Editing a minibinder against a fission yeast hydrolase

The target is the probable 5-hydroxyisourate hydrolase of Schizosaccharomyces pombe.

Target sequence: MASNPPQPQGPALTAHILNTMSGIPAAGVQVALFKLNESPTPSQQFIATTETNANGRVTSWNVDLSTVESGIYTFRFETGAYFDSLGVTSFYPYVEMAVRINKGQHYHIPLLLAPYGYTTYRGS

Starting binder sequence: QPRLIRIVPYFDLDPDSDEFFDALARTIQALRRLGYETVDVALDPDDEEGGGSVEVIIIVKPRYSQ

Computed backbone of the complex, before any changes:
């Protein structure tokens, strides 16, 4: 007896971090994912954690996220610890991004990361 | 004061794609090998409401100690 929902390839939420100071993907960056629960009182629920691989990518999580419920999620990237490991002074102790997710879609979160600035984007 | 140089590469690539990310990484690495340090990378939405393309702007300066 098997369920046959749509089968996305890999987790619904992925990321890619580029160190723009060096042009080298940011490997070993710890990442946590939270979901906003709005009722009865707004709170952040921890969902999962992972780290970027040698290519600076999040391709898996410590739990199965091949599907996720719709909602507002926050990615927390431990960028300060990453730059500390390189002996580089950085301004931000971490970077958080809140995103709106719709169930059944895949989202890729790029982070262009420098010690004193960062850029993220969503193409249209 | 250091001279900032504005580099506008042409990427005919989806900015959400891995190919775009890799092209940007290679461009930054090439600029670094040519003696430039990247100060900023910005994405300038030109007519993104209609097309999904963005202009990539890389701000660099000569890499030197001082």
């Amino acid at each position: 007896m098997a369920s046959n929902p749509p089968q996305p390839q890999g987790p619904a939420l992925t990321a890619h971090i580029l160190n723009t100071m060096s042009g080298i993907p940011a490997a070993g960056v710890q990442v946590a994912l939270f979901k906003l629960n709005e009722s009865p009182t707004p709170s952040q629920q921890f969902i999962a954690t992972t780290e970027t691989n040698a290519n600076g990518r999040v391709t898996s999580w410590n739990v199965d996220l091949s599907t996720v419920e719709s909602g507002i999620y926050t990615f927390r990237f431990e960028t300060g610890a990453y730059f500390d490991s390189l002996g580089v002074t950085s301004f931000y102790p971490y970077v958080e991004m809140a995103v709106r997710i719709n169930k059944g879609q895949h989202y890729h979160i790029p982070l262009l990361l420098a010690p004193y600035g960062y850029t993220t984007y969503r193409g249209s | 004061q250091p001279r900032l140089i504005r580099i506008v590469p042409y990427f005919d690539l989806d900015p959400d794609s891995d190919e775009f990310f890799d092209a940007l990484a290679r461009t930054i690495q090439a600029l670094r090998r040519l003696g430039y340090e990247t100060v900023d990378v910005a994405l300038d939405p030109d007519d993104e409401e209609g097309g999904g393309s963005v202009e990539v702007i890389i701000i660099v300066k000569p890499r030197y100690s001082q």

All structures and binding changes described here are computed predictions, not laboratory observations.

Q: What do F21S and R32N, both in the binder's first helix, do together?

A: Predicted binding is weaker, and the starting design stays. Binder F21 lies against target H16, I17, L18, P110 and L112, while binder R32 hydrogen-bonds to the backbone of target M21. The variant cannot be placed reliably on the target. Removing a large ring from a mostly nonpolar patch is a plausible cause, but the two edits cannot be separated.

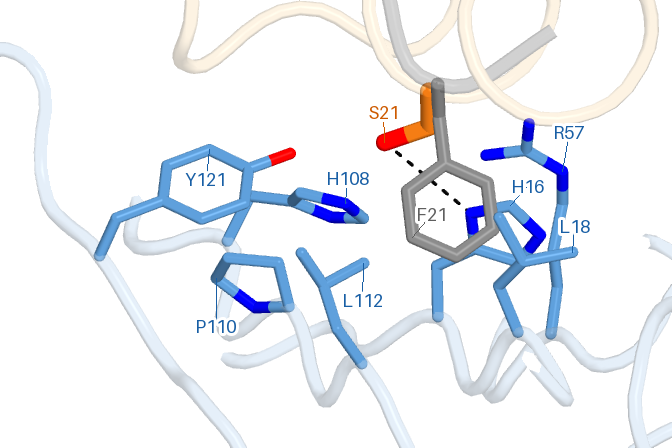
F21S near target H16, L18, P110 and L112, with the old side chain gray, the new one orange and target residues blue. Dashes in these pictures mark polar contacts in a single prediction; the text follows the consensus of the predictions, so the two can differ.

Q: What about I59V, in the binder's third strand?

A: Predicted affinity is about the same, so the edit is not kept. Valine is one carbon smaller than isoleucine, and neither makes lasting contact with the target. Binder L43 gains a contact with target L112, to no evident benefit.

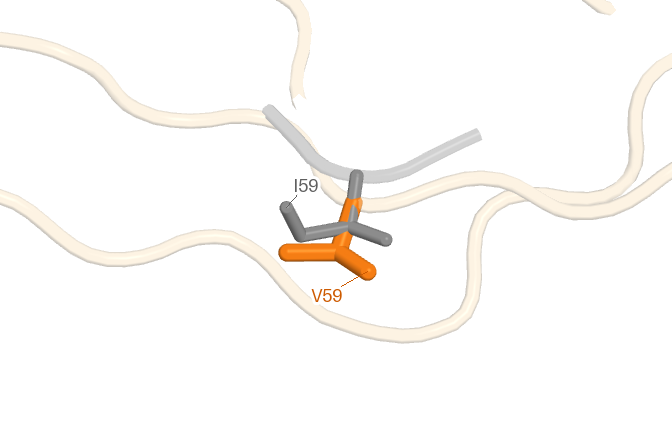
I59V, with no target residue near enough to be drawn.

Q: How does D18Y, early in the first helix, fare?

A: Predicted binding hardly changes, and aspartate stays. Binder D18 forms a salt bridge with target R57, which tyrosine only grazes. Binder F21 also trades target L112 for P25, while binder L43 picks up L112. The charge pair appears dispensable, at least when these neighbors adjust.

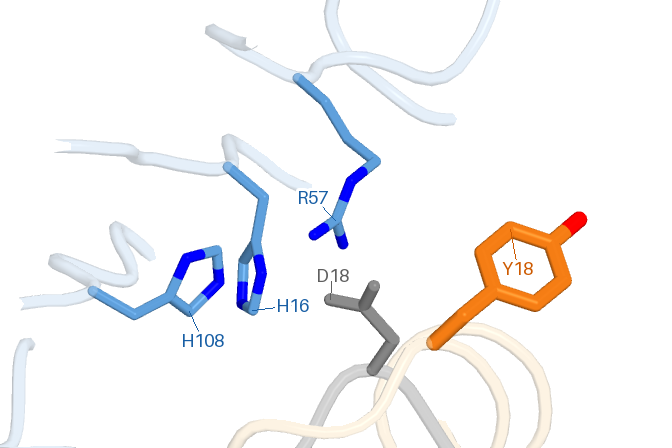
D18Y beside target H16, R57 and H108.

Q: Further along that helix, what does I28N do?

A: Predicted affinity falls, and the edit is dropped. Binder I28 rests against target T20 and G23, whereas the asparagine variant has no dependable modelled position. An amide needs well-placed hydrogen-bond partners to make up for leaving water, and asparagine may not find them here.

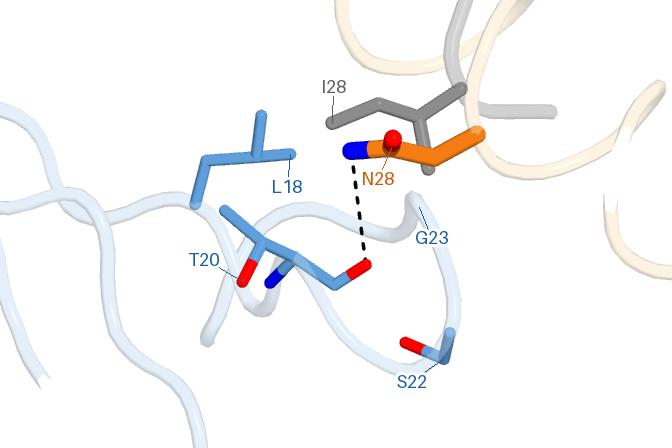
I28N among target L18, T20, S22 and G23.

Q: What happens with R32Q, also in the first helix?

A: Predicted affinity holds level, and arginine is retained. Both side chains hydrogen-bond to the backbone of target M21 and touch target S22. A backbone carbonyl can accept a hydrogen bond from a neutral amide as well as from arginine, so the positive charge seems unnecessary.

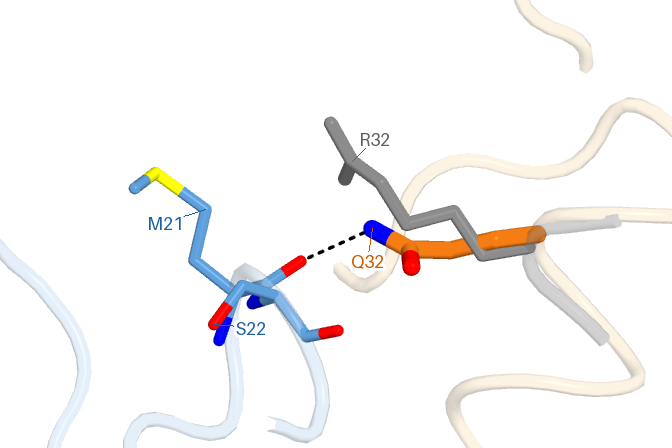
R32Q next to target M21 and S22.

Q: And D22Q, in the same helix?

A: The variant ties with the starting design and is set aside. Binder D22 has a salt bridge to target R57, and glutamine keeps no regular contact. Among other shifts, binder D16 gains a hydrogen bond to target S124 and binder R32 loses its bond to target M21. Again, giving up a charge pair with target R57 has little net cost.

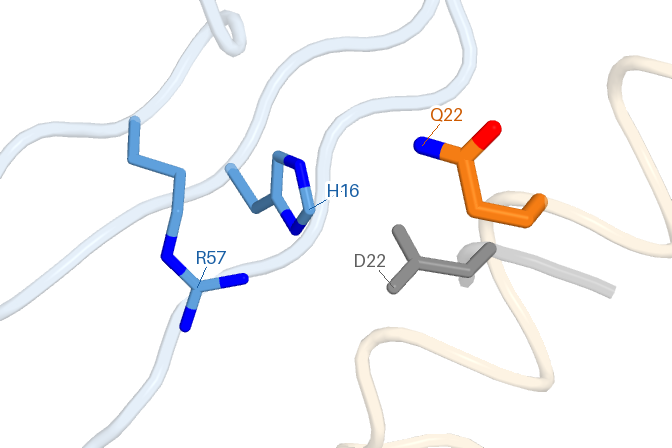
D22Q with target H16 and R57.

Q: What is the effect of Q29R, in the first helix?

A: Predicted affinity rises, making this the best design so far. Like glutamine, arginine sits against target G23 and hydrogen-bonds to its backbone, so the contacts do not explain the gain. Longer reach or added positive charge might help. Q29R is carried forward.

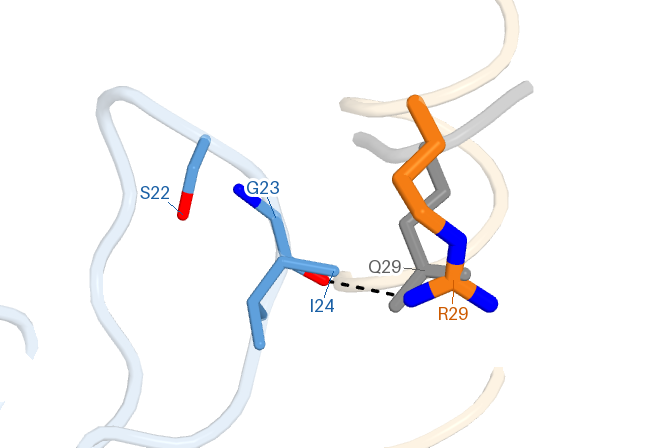
Q29R alongside target S22, G23 and I24.

Q: With that in place, what does F21N do?

A: Predicted binding is far weaker, so phenylalanine stays. In the best design so far, binder F21 covers target H16, I17 and L18. With asparagine, no convincing bound arrangement emerges. This single edit isolates position 21 and suggests that a small polar group cannot stand in for a bulky nonpolar one on this patch.

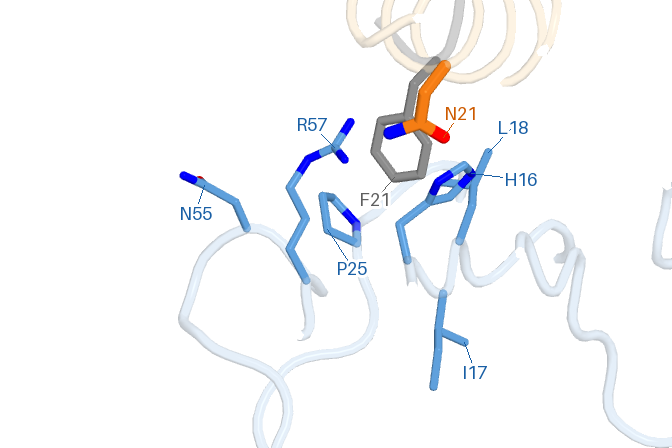
F21N near target H16, I17, L18 and P25.

Q: How does D40Q, in the binder's second strand, compare?

A: It is superior by the score and joins Q29R in the best design so far. Binder D40 only brushes target T119, glutamine has no consistent contact, and binder T38 loses its contact with target T20. None of that accounts for the improvement. Removing a negative charge at the edge of the interface is one possible reason.

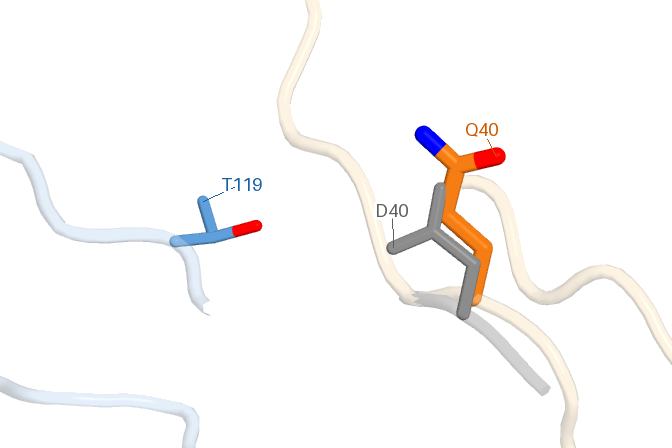
D40Q beside target T119.

Q: What comes of pairing A25G in the first helix with I58Y in the third strand?

A: Predicted affinity is essentially unchanged, and the pair is not adopted. The methyl group of binder A25 rests on target L18, while glycine only skims target L18 and G23. Binder position 58 has no lasting contact either way. Elsewhere, binder D14 and Q40 gain contacts as D16 and R29 lose some, so gains and losses may cancel.

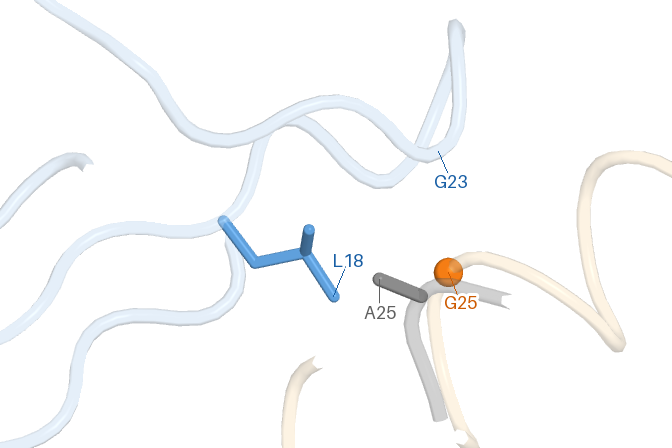
A25G opposite target L18 and G23.

Q: What about D16N, in the loop before the first helix, together with F21L?

A: Predicted binding is about as strong as before, and neither edit is kept. Leucine meets target H16, P110, L112 and Y121, where phenylalanine meets H16, I17 and L18. Asparagine bonds to the backbone of target G123 in place of aspartate's bonds to target S124, and binder D18 gains hydrogen bonds to target H16 and H108. At least in this pairing, position 21 seems to manage with a nonpolar side chain that has no ring.

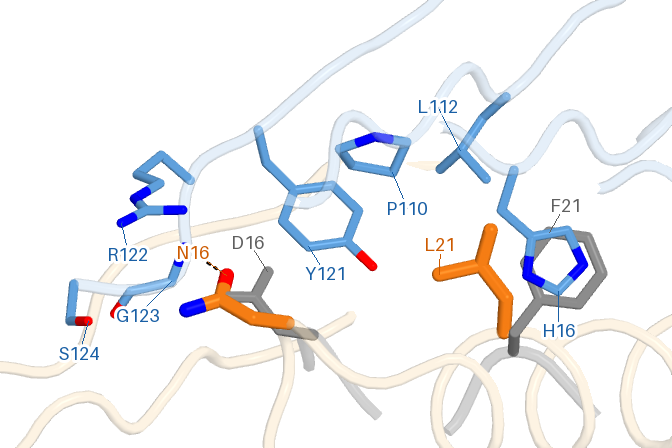
F21L and D16N with target H16, P110, L112, Y121, G123 and S124.

Q: Back in the first helix, how does I28S do?

A: Predicted affinity barely moves, and isoleucine remains. Serine exchanges isoleucine's packing against target T20 and G23 for a hydrogen bond to the T20 backbone. Binder A25, T38 and Q40 gain contacts, while binder R32 lets go of target M21 and S22. Polarity alone therefore seems not to explain the asparagine result on the starting design. A small hydroxyl may find a partner where a larger amide cannot.

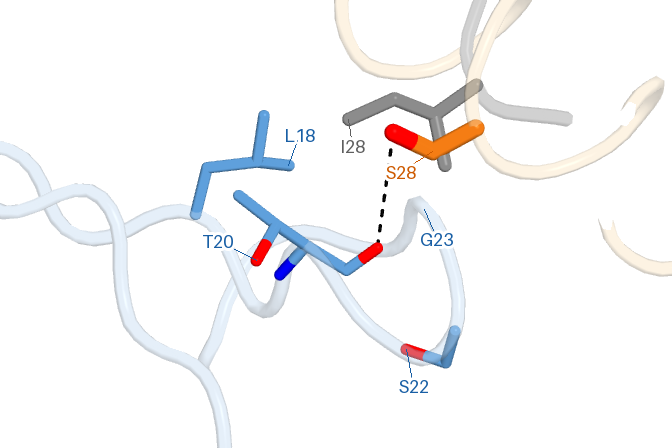
I28S among target L18, T20, S22 and G23.

Q: What do the loop edits D14L and P15G do together?

A: The variant is level with the best design so far and is not carried forward. Unlike aspartate, leucine reaches target R122, and its backbone bonds to target S124. Glycine gives up proline's packing and backbone bond with target Y121 and also bonds to S124, while binder L13 takes up contact with target Y121. The loop appears to have comparably good ways of holding the target's tail.

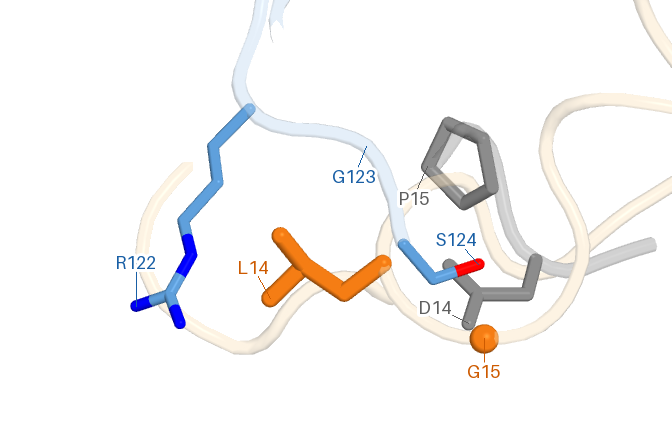
D14L and P15G near target R122, G123 and S124, with the old binder superimposed on the new pose.

Q: How do D22E and R32Y, both in the first helix, fare?

A: Predicted affinity decreases, and both are dropped. Binder position 22 has no regular contact here with either acid. Tyrosine loses arginine's bond to the target M21 backbone and its contact with S22, and only grazes M21. Binder A25 leaves target L18, and binder D16 abandons target G123 and S124 as it and binder D14 form salt bridges with target R122. A rigid ring may fit poorly at position 32, although this variant does not isolate it.

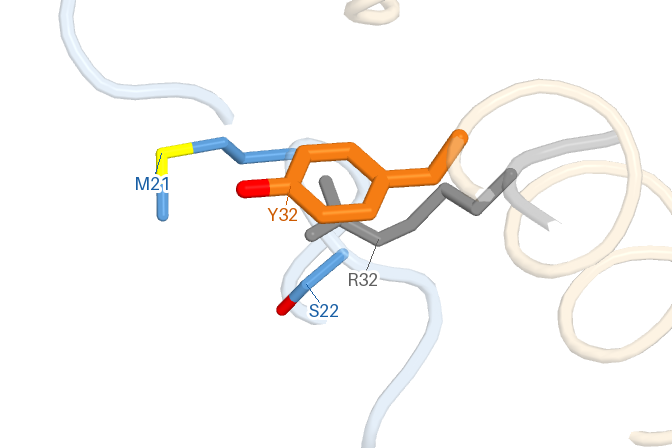
R32Y next to target M21 and S22.

Q: What happens with F21M and A25G, one helical turn apart?

A: Predicted binding is stronger, and both enter the best design so far. Methionine keeps phenylalanine's contacts with target H16 and L18 and reaches L112 instead of I17. Glycine makes only glancing contact with target L18, on which alanine rests, and binder P15 stops packing against target Y121. A flexible nonpolar chain may follow this surface better than a ring, but this variant alone cannot assign the credit.

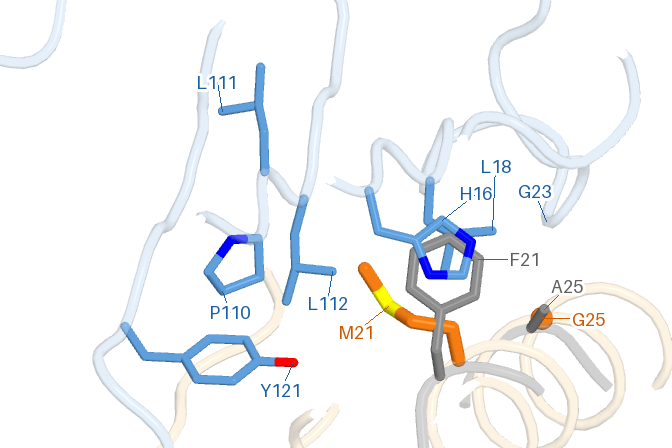
F21M and A25G facing target H16, L18, G23, P110 and L112.

Q: What does P45I do in the second strand?

A: Predicted affinity increases, and the edit is kept. Proline has no lasting contact, whereas isoleucine lies against target Y121. Binder D16 also gains a hydrogen bond to the backbone of target G123. A branched hydrocarbon suits a tyrosine ring, so the added packing probably helps, and replacing proline may also ease the strand's geometry.

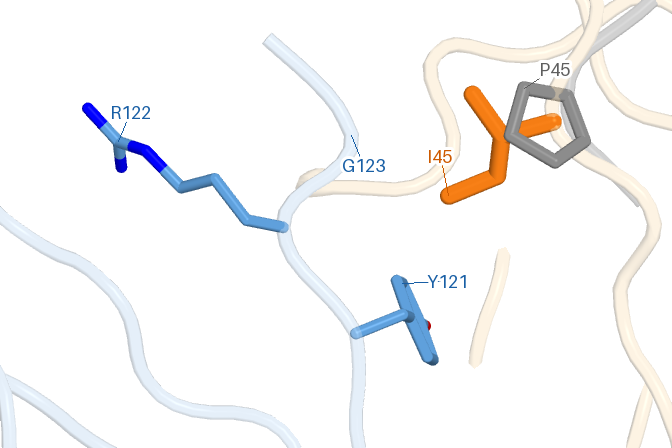
P45I beside target Y121, R122 and G123.

Q: What about G25A, which returns alanine to the first helix?

A: Predicted binding is much the same, so glycine stays. Alanine restores the packing on target L18 and binder T38 regains target T20, while binder D18 loses its packing on target R57. Since either small residue serves here, F21M is the likelier source of the earlier paired gain.

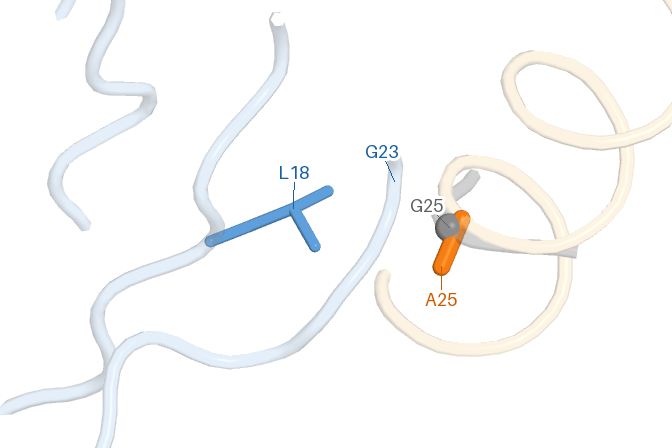
G25A opposite target L18 and G23.

The best design overall carries F21M, A25G, Q29R, D40Q and P45I. It is far superior to the starting design by the score, though its interface is predicted with only moderate confidence.

Final binder sequence: QPRLIRIVPYFDLDPDSDEFMDALGRTIRALRRLGYETVQVALDIDDEEGGGSVEVIIIVKPRYSQ

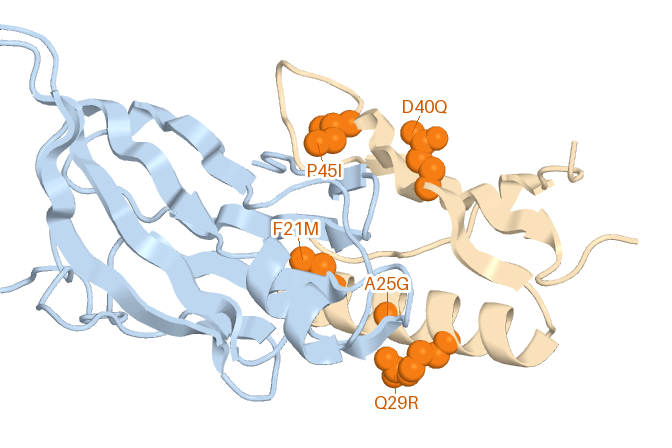
The whole final complex, with the target pale blue, the binder pale orange and the side chains that differ from the start as orange spheres.

For this target, the predictions favor a helix that lays nonpolar side chains across target H16, L18, P110 and L112. Binder position 21 is central, supported by L24. Methionine appears to suit it best, with phenylalanine and leucine also workable. Further along the binder, position 25 accepts glycine or alanine, and position 28 takes isoleucine for packing or serine for a hydrogen bond. Long hydrogen-bond donors reach the target backbone at G23 and M21, with arginine preferred at binder position 29 and arginine or glutamine serving at 32.

The predictions also favor covering target Y121, which binder F20, L43 and I45 surround in the final design. Binder V41 bonds through its backbone to target T119, binder P15 and D16 hold the target's tail, and glutamine does better than aspartate at binder position 40. Individual salt bridges to target R57 seem to matter little. The things to avoid in the binder are a small polar residue at 21, asparagine at 28 and, less certainly, tyrosine at 32.